The starting design was a 115-residue nanobody against an FKBP-type peptidyl-prolyl cis-trans isomerase from Marinagarivorans algicola.

Target sequence: MTTHQYLLTLFGLIALTGCVSHPIANPTHQNQDAKTNLAFAEQYLAGVKLQPGTQVTDSGLAYRVLKTGYGCKPTADSDITIYYQAQLADGMKVVDSSYLRGRPDTYPLNQMIAAWREALPMMAEGSSWELYVPPHLAYGSQGAGRAIPPNAAMAFRIELLKAGTCAMQFKRG

Starting nanobody: QVQLQESGGGLVQPGGSLRLSCAASGSISGLIEIGWYRQPPGKQREWVATIDRDGDLDYADSVKGRFAISRDNAKNTVYLQMNDLKPEDTAVYYCNALRGMMQSWGQGTQVTVSS

Predicted structure:
Amino acid sequence: MTTHQYLLTLFGLIALTGCVSHPIANPTHQNQDAKTNLAFAEQYLAGVKLQPGTQVTDSGLAYRVLKTGYGCKPTADSDITIYYQAQLADGMKVVDSSYLRGRPDTYPLNQMIAAWREALPMMAEGSSWELYVPPHLAYGSQGAGRAIPPNAAMAFRIELLKAGTCAMQFKRG
Amino acid sequence: QVQLQESGGGLVQPGGSLRLSCAASGSISGLIEIGWYRQPPGKQREWVATIDRDGDLDYADSVKGRFAISRDNAKNTVYLQMNDLKPEDTAVYYCNALRGMMQSWGQGTQVTVSS
Repeated sequence: MTTHQYLLTLFGLIALTGCVSHPIANPTHQNQDAKTNLAFAEQYLAGVKLQPGTQVTDSGLAYRVLKTGYGCKPTADSDITIYYQAQLADGMKVVDSSYLRGRPDTYPLNQMIAAWREALPMMAEGSSWELYVPPHLAYGSQGAGRAIPPNAAMAFRIELLKAGTCAMQFKRG
Repeated sequence: QVQLQESGGGLVQPGGSLRLSCAASGSISGLIEIGWYRQPPGKQREWVATIDRDGDLDYADSVKGRFAISRDNAKNTVYLQMNDLKPEDTAVYYCNALRGMMQSWGQGTQVTVSS
């Protein structure tokens, strides 16, 4: 067999593994996976809430403060600049990481998931938090393509570099 | 933020074909994913097809073998070639992009397959 055939066989095995775990065309099966993911998400959030130092908000967002900051806090309409890592709670698969890109990202906060819209205004510039996020505060029952399955709980590490508010007045929400 | 605009929807007979386009306002090569969802009448929106950052393609089982997703990074455009269309494919088709953790949605384009 040629070297090209061996390389194609290796890629085929990797793709087959990925394809085997993909939801099937049957809508009933896809709903079953969504129920399984939701049950896992509930167990995950219940578990993280028992960890010392974990704070829980009324929405069900859980978080821990890893590093205290002393700067301004974002408002709902801020452009925030952050380093972050996003992971699925199930298996802790990394979905995205600005650390791997080697640069921070800037986002309009009001267009982000509900967990970020809630958490970022509580974070001071210079702080780092870990978020433990139920599906309804992330991408819900829809998920996001292949990267984020239906009803996936997520974990985030967020380092807030720029709140978008530090050159100005403090406003009460 | 990536702004998305779909086009190419319309009325088609069963067994026919359509090609949808999604034009993005910025670069699509760095997105985590870009792809297509659809919302059938009276049902919730469902995933159809995705291209990820590495160029890997994936499809919902209901469209696998009939639909083909592709992209043109130079034009910042994603396509959905829909072949062998069935009445069950009738829906509003939405383009969706995931840049970091921010989702962006297009306005949608109607595809109607006459029964």

All structures and effects on binding were computed from predictions of the interface, not measured. Numbering is sequential along each chain and follows no antibody scheme.

The binder's CDR3 set M101 against target A86, W116 and F156, and M102 against target P108, Q111 and M112. Binder E33, Y37 and D58 held the target's G145–A147 loop, while binder R53 formed a salt bridge with target D96. Each variant was built on the best design so far, called the template.

## Variant 1: positions 53, 58 and 101

Changing R to L at position 53, D to L at 58 and M to I at 101 was predicted to disfavor complex formation strongly. The leucines gave up salt bridges to target D96 and R146, and I101 traded target A86 and F156 for M112 and I113. No single change could be blamed.

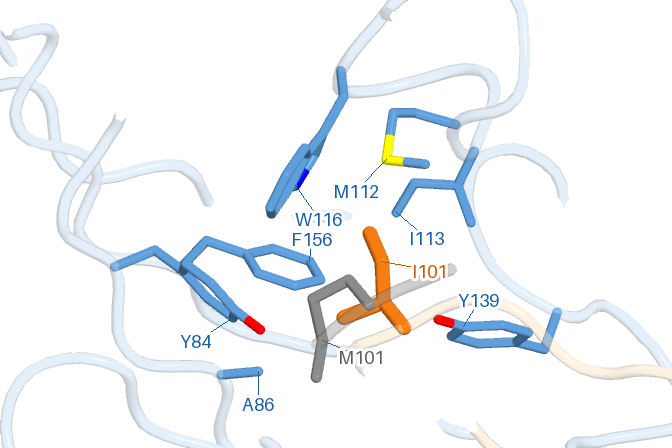
M to I at 101 near target A86, W116 and F156, with the old side chain gray, the new orange and target residues blue. In every panel, a dashed line is a polar contact in that particular model; the text follows the consensus of the predictions, so the two can differ.

## Variant 2: positions 32, 50 and 99

With I to V at position 32, T to E at 50 and R to Q at 99, the binder was predicted to engage more strongly than the template. E50 hydrogen-bonded to the backbone of target R146 as binder E33 lost that bond, while V32 and Q99 kept their predecessors' contacts. All three changes were carried forward.

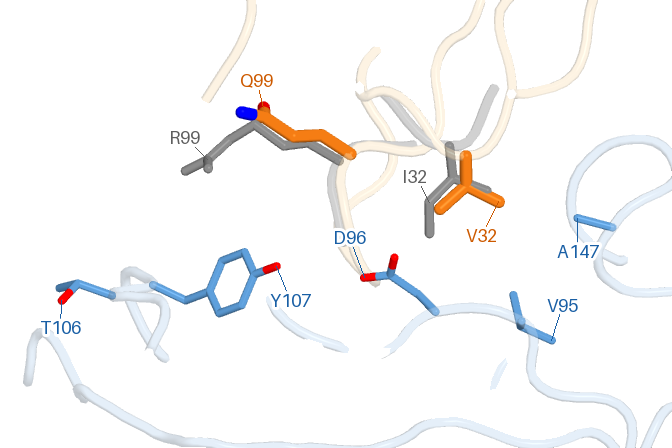
I to V at 32 and R to Q at 99, near target D96 and Y107.

## Variant 3: positions 33, 59 and 98

After E to Y at position 33, Y to W at 59 and L to I at 98, the binder was expected to bind more loosely. Y33 and I98 both reached target A144, which binder Q103 let go, and W59 made no lasting contact. These contacts did not explain the loss.

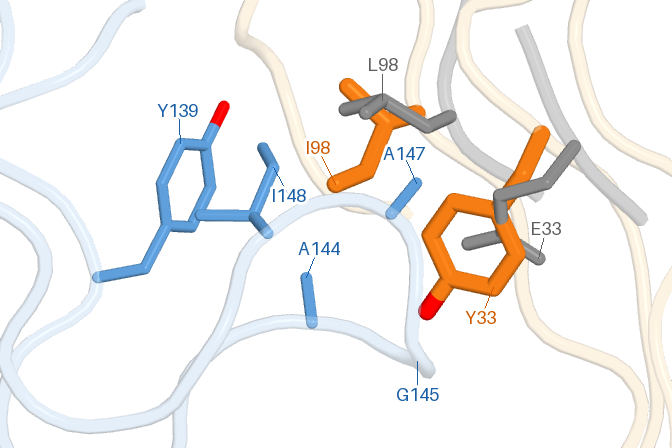
E to Y at 33 and L to I at 98, near target Y139, A144 and G145.

## Variant 4: positions 32, 53 and 98

Computationally, the binder carrying V to P at position 32, R to F at 53 and L to R at 98 bound far less favorably than the template. The old residues had met target V95, D96 and Y139, but the variant could not be placed reliably, so its contacts were unknown.

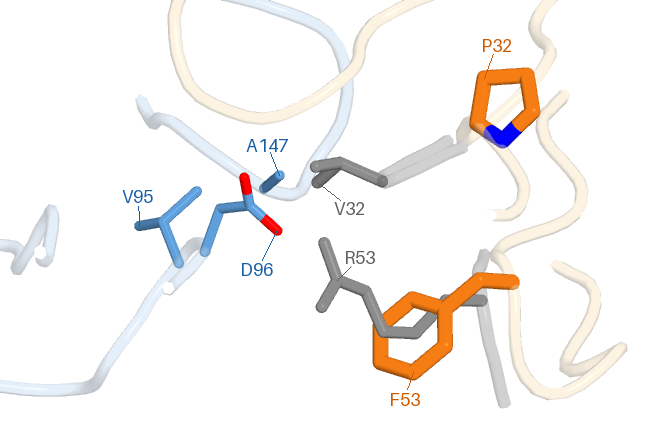
R to F at 53 and V to P at 32, overlaid on the template's pose near target V95 and D96.

## Variant 5: position 98

Given L to F at position 98, predicted binding dropped. F98 still lay against target Y139 and added A144, so extra contact was not enough. The rigid ring may have fitted less well than leucine.

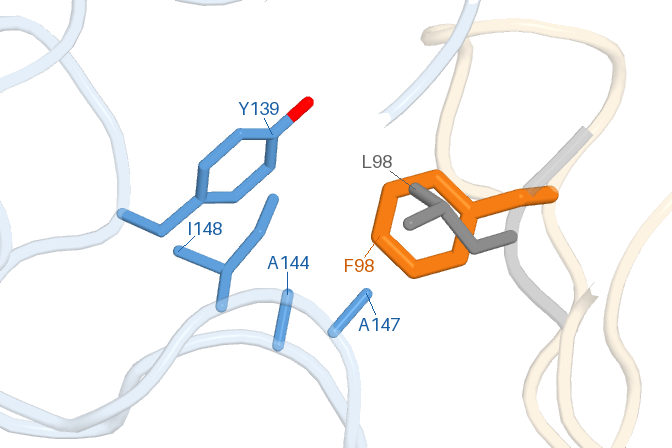
L to F at 98, near target Y139 and A144.

## Variant 6: position 100

Relative to the template, the variant with G to S at position 100 was predicted to bind better. Glycine had only grazed target Y84, D96 and Y107, whereas serine rested against Y107 and hydrogen-bonded to it. A small polar group plausibly suited that spot, and S100 joined the template.

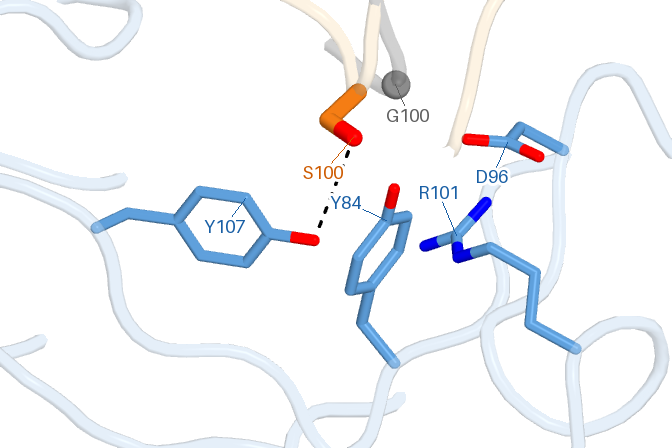
G to S at 100, near target Y84, D96 and Y107.

## Variant 7: position 102

Changing M to Y at position 102 was predicted to disfavor complex formation by a wide margin. Y102 kept target Q111 and M112 but lost Y107, and binder R53 lost its hydrogen bond to the target's V95 backbone. In this pose, a ring may have been harder to accommodate than flexible methionine.

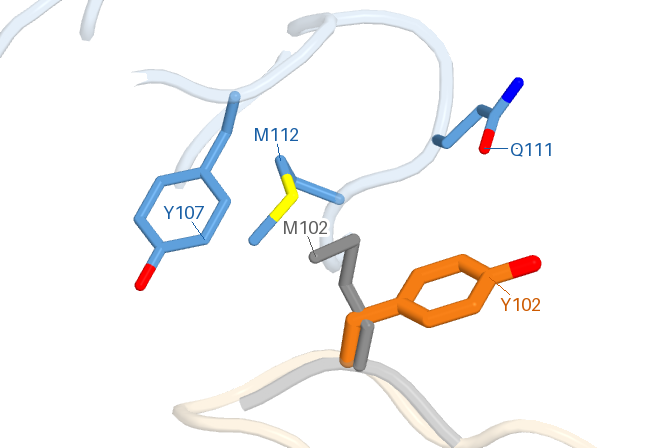
M to Y at 102, near target Y107, Q111 and M112.

## Variant 8: position 53

The variant with R to S at position 53 was predicted to engage less strongly than the template. Arginine had bonded to target D96 and the V95 backbone, and serine held neither. A long, positive side chain probably suited this spot beside the aspartate.

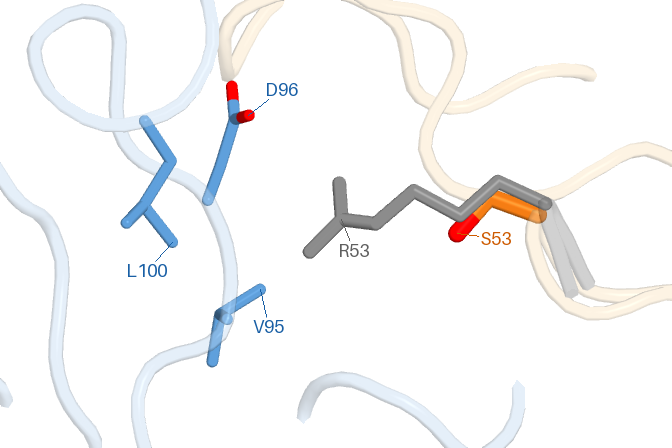
R to S at 53, near target V95 and D96.

## Variant 9: positions 50, 101 and 102

After E to I at position 50, M to P at 101 and M to Y at 102, the binder was predicted to bind tighter, and it became the template. The pose shifted. P101 left methionine's contacts with target A86 and F156, settling against Y84, Y107, M112 and W116 with a backbone hydrogen bond to I113. Y102 met target Y107 and M112 and took up a backbone bond to Y139, while I50 lay against target G145. Binder S100 turned from target Y107 to D96.

The tyrosine that had been costly alone was thus tolerated here, perhaps because proline reshaped CDR3.

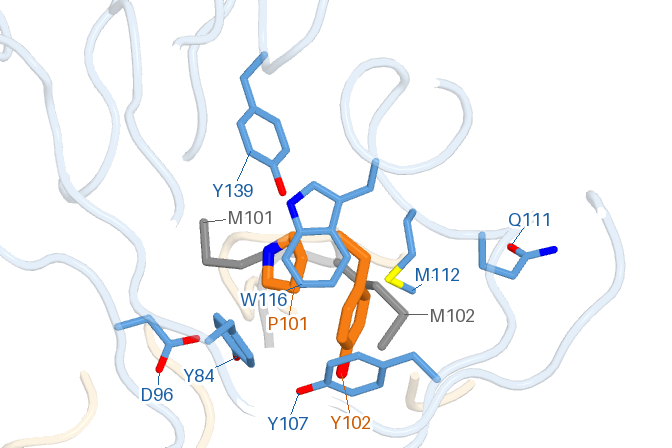
M to P at 101 and M to Y at 102, near target Y84, Y107, M112 and W116.

## Variant 10: positions 53, 101 and 102

Computationally, the binder carrying R to K at position 53, P to D at 101 and Y to F at 102 compared unfavorably with the template. K53 lost the salt bridge to target D96, while F102 kept tyrosine's contacts. D101 gained a hydrogen bond to target Y84 but brought negative charge into a largely hydrophobic pocket near D96, a plausible cost.

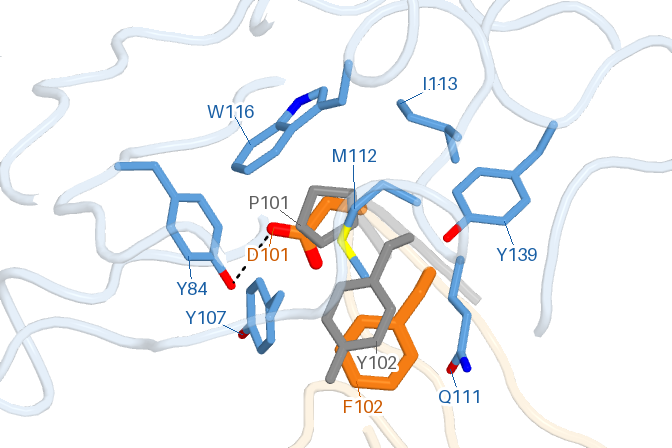
P to D at 101 and Y to F at 102, near target Y84, Y107 and W116.

## Variant 11: positions 53, 98 and 102

Given R to Y at position 53, L to M at 98 and Y to L at 102, predicted binding fell steeply. The replaced residues had engaged target D96, Y139 and Y107, among others. No dependable pose emerged to explain the loss.

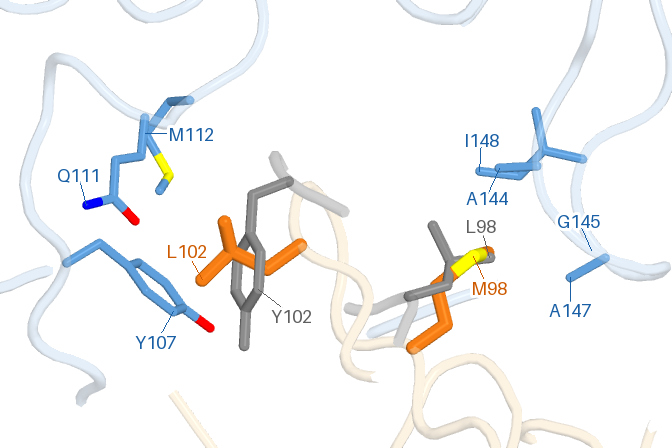
Y to L at 102 and L to M at 98, near target Y107, M112 and I148.

## Variant 12: positions 57, 59 and 100

Relative to the template, the variant with L to V at position 57, Y to L at 59 and S to N at 100 was expected to bind far worse. Positions 57 and 59 made no lasting target contact before or after. N100 exchanged serine's hydrogen bonds to target D96 and Y139 for a backbone bond to Y84, and binder Q99 also lost its bond to D96. That pointed to position 100, although indirect effects from CDR2 remained possible.

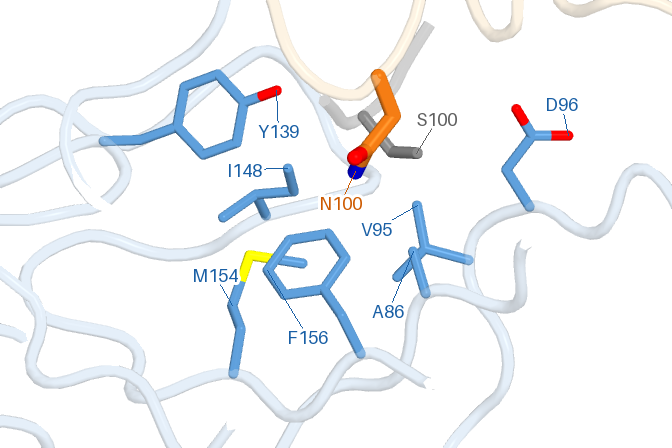
S to N at 100, near target D96 and Y139.

## Variant 13: positions 30, 32 and 58

As modelled, changing G to A at position 30, V to P at 32 and D to M at 58 disfavored complex formation. A30, like glycine, only brushed target R101, and P32 lost target V95. Uncharged M58 still touched target R146 but could not form the salt bridge, which may have contributed.

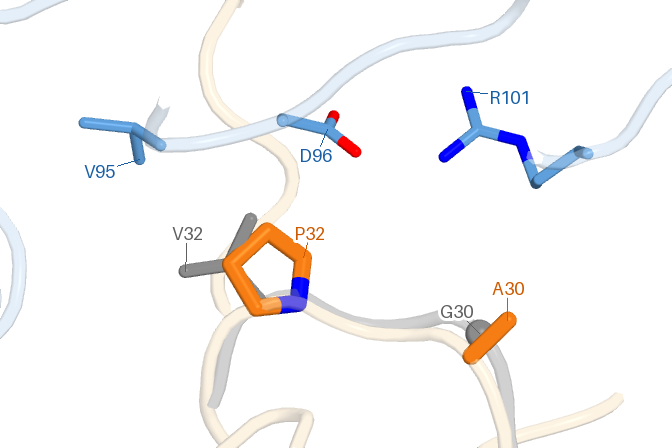
V to P at 32 and G to A at 30, near target V95, D96 and R101, with the template overlaid on the new pose.

## Variant 14: position 102

The variant with Y to G at position 102 was predicted to engage more weakly than the template. The backbone bond to target Y139 survived, but packing against Y107 and M112 vanished, suggesting that the side chain mattered too.

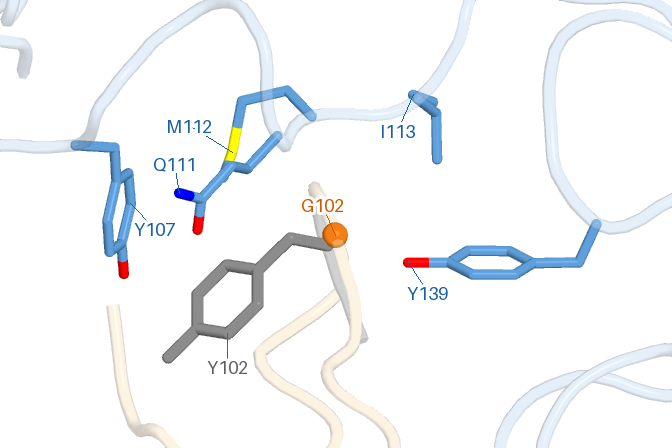
Y to G at 102, near target Y107, M112 and Y139.

## Variant 15: position 53

After R to K at position 53, the binder was expected to bind about as before, and the template kept arginine. Lysine only skimmed target V95 and made no salt bridge to D96. Set beside the serine result, this suggested that positive charge or length mattered more than the bridge itself.

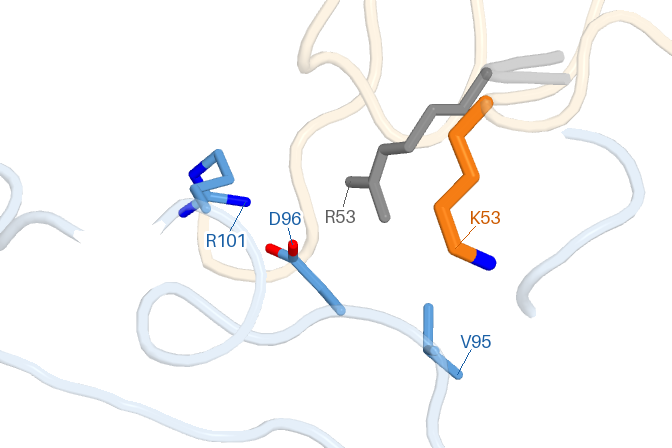
R to K at 53, near target V95, D96 and R101.

## Variant 16: position 32

Computationally, the binder carrying V to N at position 32 bound less favorably than the template. Valine had sat against target V95 and D96, whereas asparagine scarcely reached V95 and A147, and binder Q99 lost its bond to D96. The spot apparently preferred a nonpolar side chain.

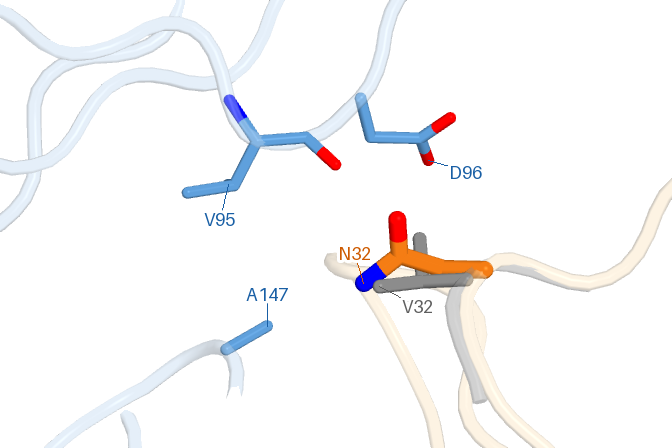
V to N at 32, near target V95, D96 and A147.

## Variant 17: position 102

Given Y to W at position 102, predicted binding stayed about level, so tyrosine was retained. Tryptophan made the same contacts with target Y107, M112 and Y139, implying room for a larger ring but no evident benefit.

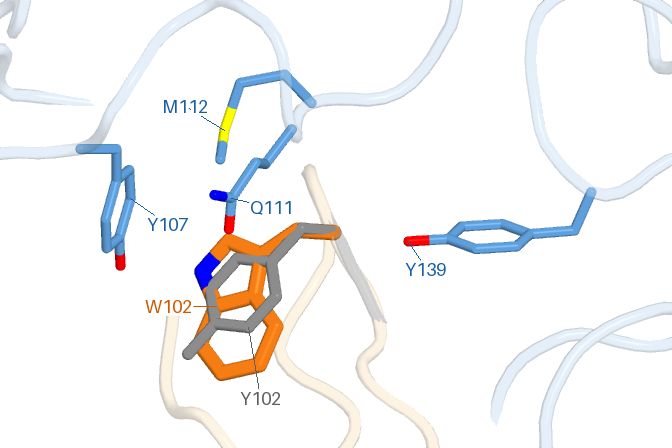
Y to W at 102, near target Y107, M112 and Y139.

## The resulting design

Variant 9 was the best overall, with predicted binding far better than the start. It carried V32, I50, Q99, S100, P101 and Y102.

Final sequence: QVQLQESGGGLVQPGGSLRLSCAASGSISGLVEIGWYRQPPGKQREWVAIIDRDGDLDYADSVKGRFAISRDNAKNTVYLQMNDLKPEDTAVYYCNALQSPYQSWGQGTQVTVSS

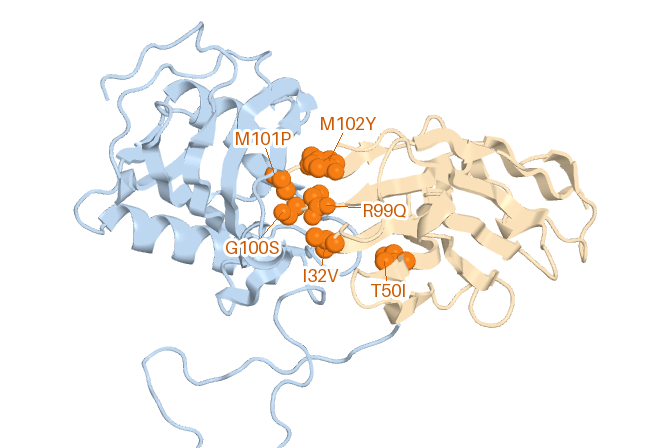
The final complex, with the target pale blue, the binder pale orange and side chains that differ from the start as orange spheres.

The predictions favored a CDR3 seated in the target's aromatic pocket. In the final pose, that meant proline at binder position 101 against target Y84 and W116, tyrosine or tryptophan at 102 against target Y107 and M112, serine at 100 bonding to target D96, and leucine at 98 beside target Y139. The ring at 102 was favored only alongside P101 and I50, so those three are best treated as a set.

Around this core, the predictions favored a small hydrophobic residue at binder position 32 and arginine or lysine at 53. The best design also kept acidic E33, D52 and D58 around target R146, though none was tested alone. Changes predicted to weaken binding on their own, and so best avoided, were asparagine at 32, serine at 53, phenylalanine at 98 and glycine at 102. Asparagine at 100, aspartate at 101 and uncharged residues at 33 or 58 were also suspect, but only from combined changes.